# Designing a minibinder for a DUF6843 domain-containing protein

The target is a DUF6843 domain-containing protein from Alteromonadales.

Target sequence: MKLIFKAHFFKILFFGSMISLLSACTEVKKSEPVIYLIPENYAGSLYIIFNAPNGHPPKYEDGSRVYEIPPSGILVTQMDANEGWIENSQIQYFEVSNTNERTPISEDSSLKDKDKDTTDDGETRTVYVGGLGESGPIYGCTVINQNFTVGTDAEQTDKKNLFSIYDAIKRKNIDEKLFKGMCKNSKDVTSPQ

Starting binder sequence: MEEVEILPERVINVLYNDDDDNKPPKIEIVITKDDDGIIIIVVTITSEKGIDTQTYYIGGRKQ

All structures here are predicted, and every statement about binding is inferred from them, not measured.

## The binder's third strand and flanking loops

The first mutant is K49D/D52F/Y56F/Q63R. In the starting binder, Lys49 forms a salt bridge with target Asp167, and Asp52 hydrogen-bonds to target Ser135 and Tyr166. Tyr56 lies against target Gly130 and Gly131, while Gln63 bonds to the backbone of target Gly84. The combination is predicted to impair binding. No reliable pose emerges, though an acid facing Asp167 and the loss of Asp52's hydrogen bonds are plausible costs.

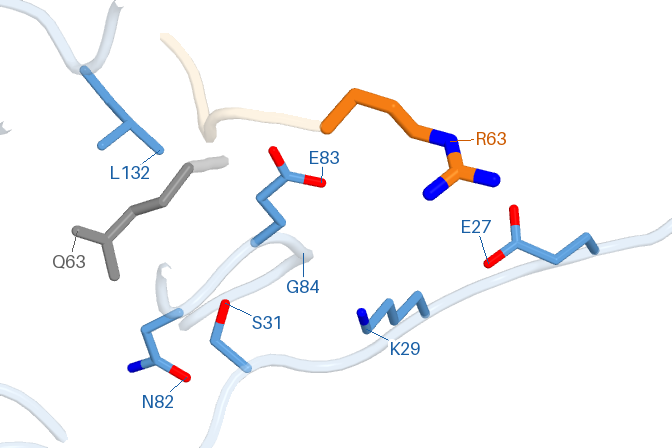
Q63R laid onto the parent's pose near target Asn82, Glu83 and Gly84, with the old side chain gray, the new one orange and target residues blue. Throughout, dashed lines are the polar contacts of just the one model drawn; some don't hold up in repeat predictions, and the text doesn't count them.

G50F/Q63T changes binder Gly50, which grazes target Gly136, Pro137 and Tyr166, and Gln63, which also rests on target Ile86. This mutant scores below the parent. Its placement is uncertain; a ring may not fit where glycine sat, but either replacement could be responsible.

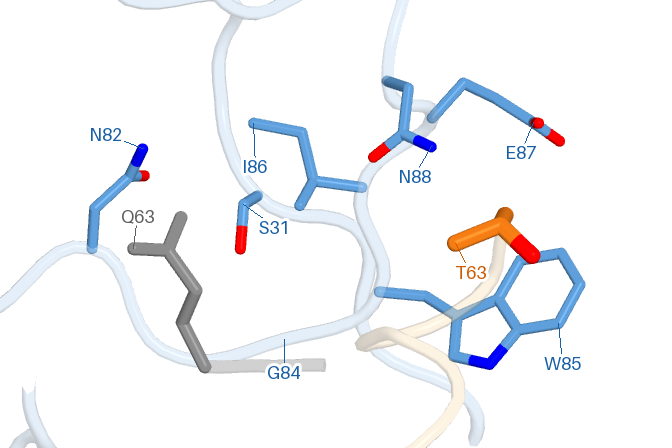
Q63T laid onto the parent's pose, with target Gly84, Trp85 and Ile86.

E5S/G50K/D52A/Q63K revisits Gly50, Asp52 and Gln63 and adds Glu5, a binder helix residue with no lasting target contact. It is predicted to be very damaging. The complex cannot be modelled with confidence, but alanine cannot supply Asp52's side-chain hydrogen bonds, which may contribute.

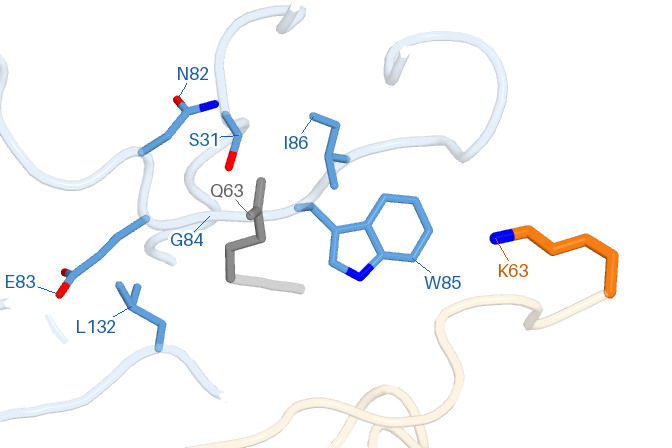
Q63K laid onto the parent's pose, near target Asn82, Glu83 and Gly84.

K49Y/Q54M replaces Lys49, which leans on target Tyr166 besides pairing with Asp167, and Gln54, which touches target Gly131 and hydrogen-bonds to Asn147. The pair is predicted to improve binding and becomes the parent. Tyr49 keeps the Tyr166 contact, and Met54 stretches along target Gly131, Leu132 and Gly133. Glycines leave a strand's surface exposed, so a flexible nonpolar side chain may cover it well. Binder Asp18 also no longer sits near the like-charged target Asp167. These changes apparently outweigh the lost polar bonds, though neither replacement is tested alone.

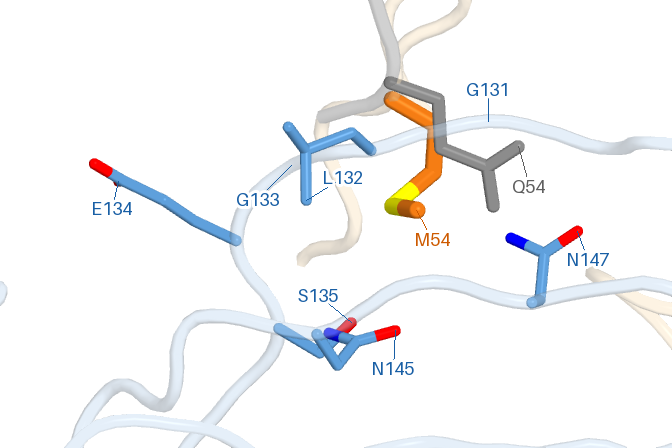
Q54M beside target Gly131, Leu132, Gly133 and Asn147.

## The helix and the paired strand

P8M/N13Y/N17E/D52Y alters Asp52 and residues in and just after the binder's helix. In this parent, Pro8 contacts target Leu111 and Tyr128, Asn13 brushes target Lys159 and Leu162, and Asn17 hydrogen-bonds to the Leu162 backbone. The mutant scores far below the parent. Without a dependable pose the cause stays open, although Asp52's acidic group is again missing.

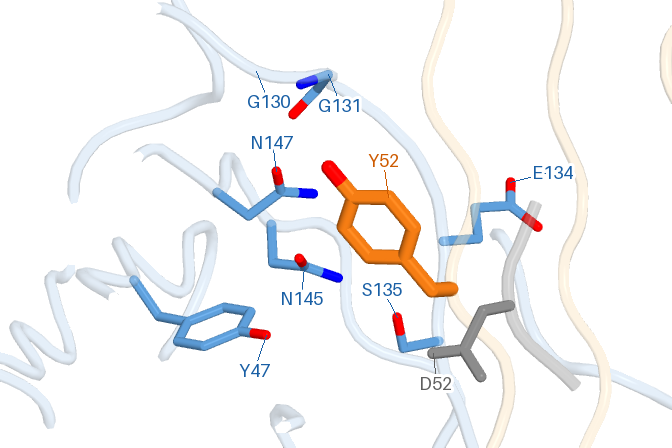
D52Y laid onto the parent's pose, near target Glu134, Ser135 and Asn145.

In E5K/I51Y/Q63R, the binder gives up Glu5, now against target Leu111 and Lys112; Ile51, whose backbone bonds to target Gly136 and Tyr166; and Gln63. The set is predicted to impair binding severely. No convincing complex forms, and repulsion between Lys5 and target Lys112 is only one possible reason.

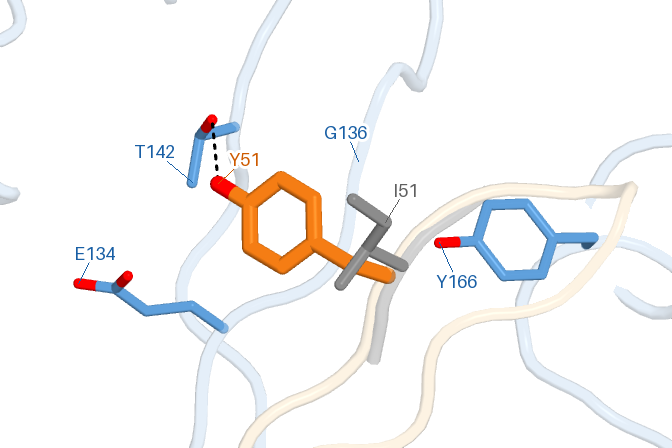
I51Y with target Glu134, Gly136 and Tyr166.

R10F/V14A/I58T replaces binder Arg10, which lies on target Tyr128; Val14, whose backbone bonds to that of target Ser164; and Ile58, which touches target Leu111. It scores below the parent. Phe10 meets target Thr157 instead, Ala14 sits against target Lys159 and Leu162, and Thr58 has no stable partner. The new contacts apparently do not make up for the old.

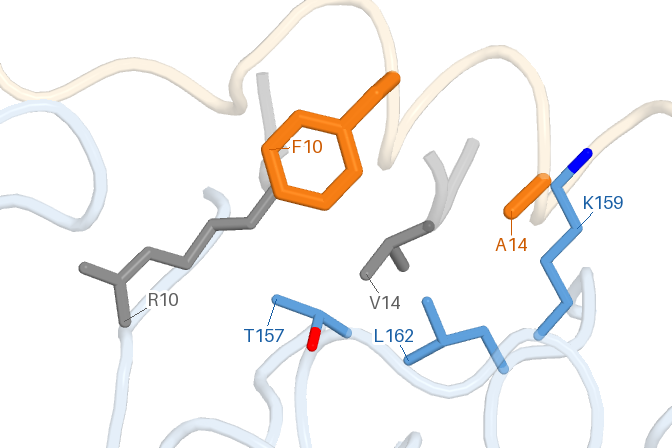
R10F and V14A near target Thr157, Lys159 and Leu162, with the old binder laid onto the new pose.

R10S/T55N/Q63H changes Arg10, Gln63 and Thr55, whose backbone pairs with target Leu132. The prediction is that it impairs binding. Asn55 keeps the pairing and adds a hydrogen bond to the same backbone, but Ser10 and His63 lose touch with the target. The binder also shifts, freeing Val14 from target Ser164 and Ile58 from target Leu111, so scattered losses probably outweigh the local gain.

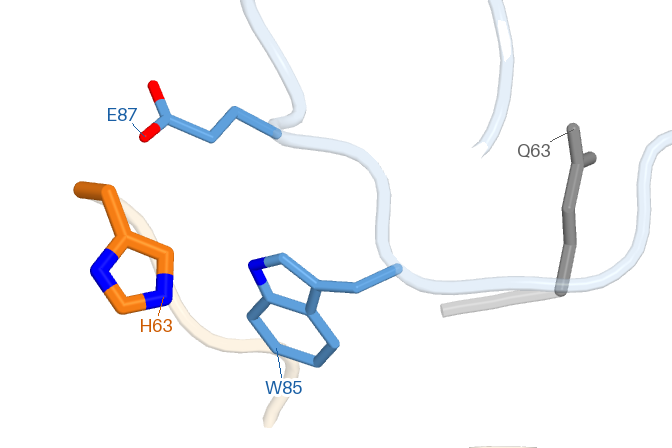
Q63H near target Trp85 and Glu87, with the old binder laid onto the new pose.

R10Y/V11R replaces neighbouring helix residues that both rest on target Tyr128. It is predicted to be tolerated, scoring level with the parent, and is not carried forward. In a shifted pose, Tyr10 only skims target Ser110, while Arg11's backbone bonds to Tyr128. Binder Asn13, Leu15 and Asn17 pick up target Tyr128, Leu162 and Ser164, respectively, perhaps offsetting Val14's lost bond.

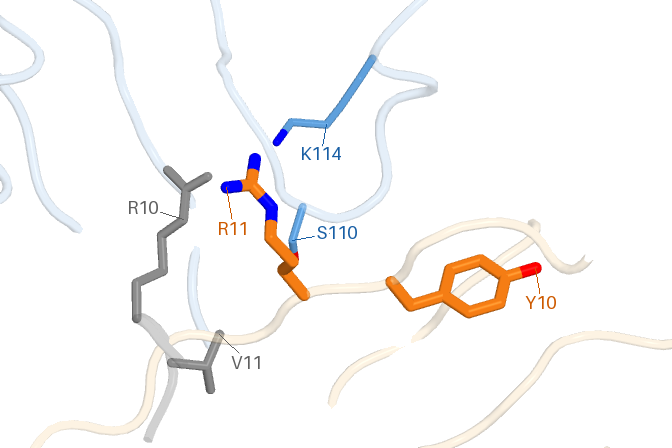
R10Y and V11R near target Ser110 and Lys114, with the old binder laid onto the new pose.

E5Q/N13S/I58Y changes Glu5 and Ile58, which share target Leu111, and the lightly engaged Asn13. This mutant is predicted to be damaging. Neither Gln5 nor Tyr58 holds onto the target, and Ser13 only grazes target Leu162. Leaving Leu111 less well covered is a likely cost.

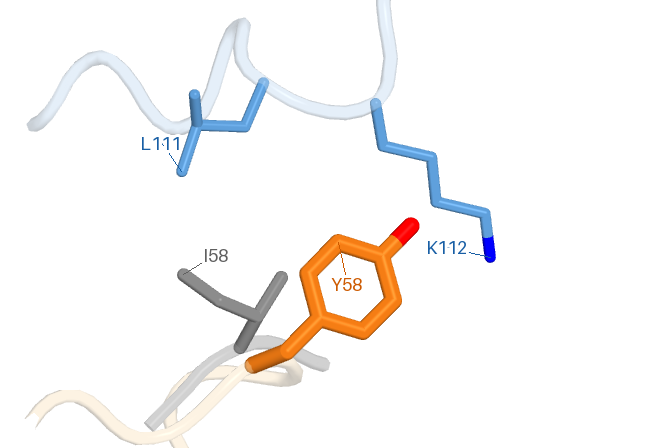
I58Y near target Leu111 and Lys112.

## The binder's tail and other contact sites

I51Y/Q63L replaces residues that bond through their backbones, Ile51 to target Gly136 and Tyr166 and Gln63 to target Gly84. The mutant scores below the parent. Those bonds survive, and Leu63 even adds contact with target Asn82. However, binder Met54 pulls away from target Leu132 and Gly133, and Ile58 from target Leu111, suggesting a poorer fit along the strand.

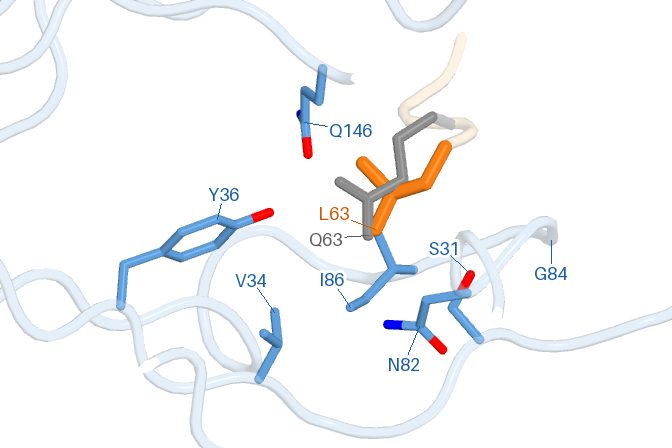
Q63L among target Asn82, Gly84 and Ile86.

E5P/R10K/G60M/K62R changes Glu5 and Arg10, on target Leu111 and Tyr128 respectively, plus Gly60 and Lys62, which lightly touch the target loop from Gly84 to Asn88. It is predicted to impair binding greatly. Lys10 keeps Tyr128 and forms a salt bridge with target Asp108, Met60 reaches target Leu111, and Arg62 lies on target Trp85, while Pro5 and Ile58 disengage. These contacts do not explain so large a drop, though proline might disturb the helix.

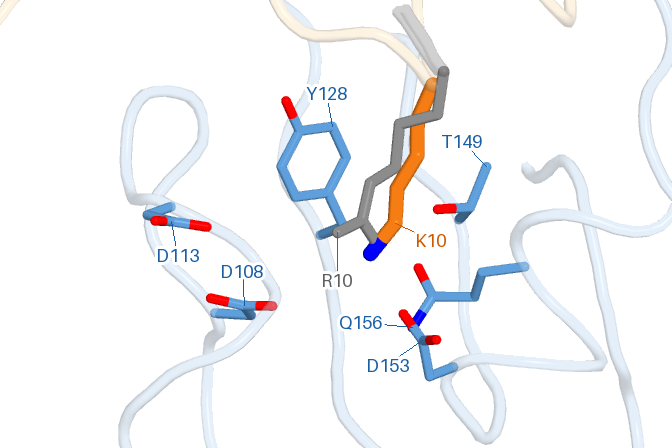
R10K with target Asp108, Tyr128 and Asp153.

P8V/D21G/V43I/R61N replaces Pro8, against target Leu111 and Tyr128; Arg61, backbone-bonded to target Ile86; and Asp21 and Val43, which have no regular target partner. The combination is predicted to be advantageous and is the new parent. Asn61 settles on target Trp85, whereas Val8, Gly21 and Ile43 make no lasting contact. Binder Glu3 gains target Leu111, and Gln63 bonds to the backbone of target Asn82. A better-seated tail or a more regular helix could be responsible, but no replacement is isolated.

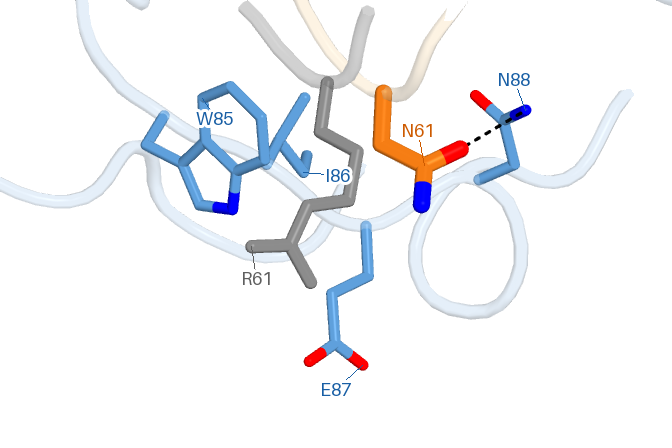
R61N beside target Trp85, Ile86, Glu87 and Asn88.

## Along the target's glycine-rich strand and Tyr128

P25M/D52R/M54L changes binder Pro25, which has no steady partner, along with Asp52 and Met54, which face the target strand from Gly131 to Ser135. It scores far below the parent. No trustworthy pose results. Arginine reverses Asp52's charge, and branched leucine may lie less flat than methionine; either could matter.

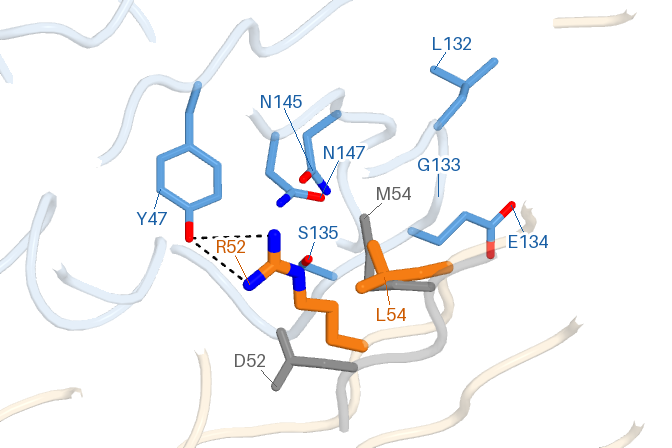
D52R and M54L along target Leu132, Gly133, Glu134 and Ser135.

R10L/L15S replaces Arg10, which in this parent both covers target Tyr128 and forms a salt bridge with Asp153, and Leu15, which brushes target Asn147 and Ser164. The pair is predicted to be highly damaging. The binder's position is unresolved. Leucine cannot make the salt bridge, and serine may weaken the binder's own packing, but the effects cannot be separated.

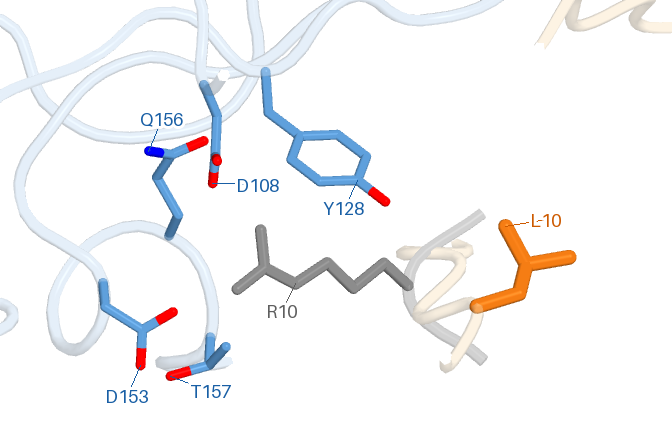
R10L laid onto the parent's pose, near target Tyr128 and Asp153.

I31V/I51L/I58L changes three binder isoleucines: Ile31 has no persistent target contact, Ile51 pairs with the backbone of target Gly136, and Ile58 now only grazes target Leu111. This mutant is predicted to improve binding and is kept. Val31 still has no partner, Leu51 preserves the pairing, and Leu58 sits firmly against Leu111. Binder Tyr56 gains a hydrogen bond to target Asn147, while Gln63 loses its bond to target Asn82. Leucine's shape may suit Leu111 better, although the credit belongs to the set.

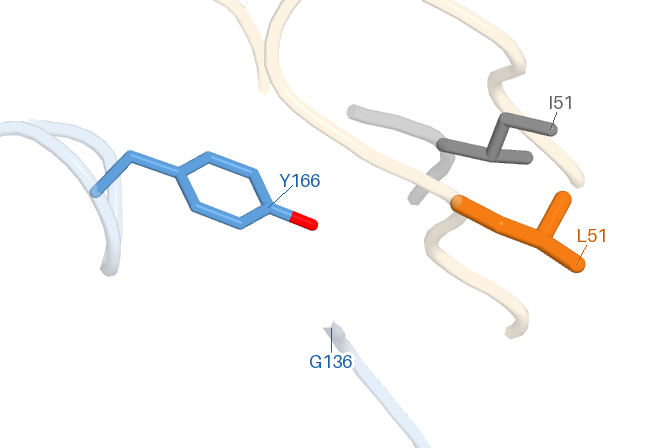
I51L beside target Gly136 and Tyr166.

## The interface as a whole

That mutant is the best design overall, carrying P8V/D21G/I31V/V43I/K49Y/I51L/Q54M/I58L/R61N. It scores far above the start, and its interface is predicted with confidence.

Final binder sequence: MEEVEILVERVINVLYNDDDGNKPPKIEIVVTKDDDGIIIIVITITSEYGLDTMTYYLGGNKQ

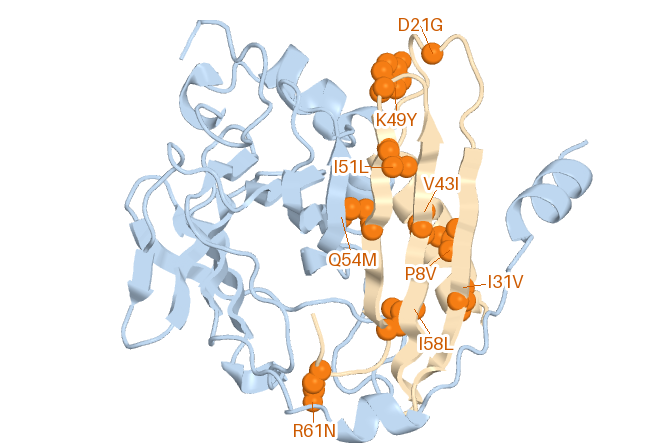
The final complex, with the target pale blue, the binder pale orange and side chains that differ from the start as orange spheres.

The predictions favor a binder strand whose backbone at positions 51, 53 and 55 pairs with target Gly136, Glu134 and Leu132. Its preferred side chains are Asp52, hydrogen-bonding to target Ser135 and Tyr166; flexible, nonpolar Met54 and aromatic Tyr56 over the target's glycines; and aliphatic Leu58 on target Leu111. Just before the strand, Tyr49 supplies a ring against target Tyr166.

On the helix, the favored design has Arg10 spanning target Tyr128 and Asp153, although its replacement is tolerated in R10Y/V11R, and small, nonpolar Val14 on target Leu162. In the tail, Asn61 and Lys62 rest on target Trp85, and Gln63 holds target Gly84 and Ile86.

The predictions argue against replacing Asp52 or Gln63, enlarging Gly50, putting tyrosine at 51, or putting threonine or tyrosine at 58. Every such mutant scores below its parent, but each carries other replacements too, so these cautions remain inferences.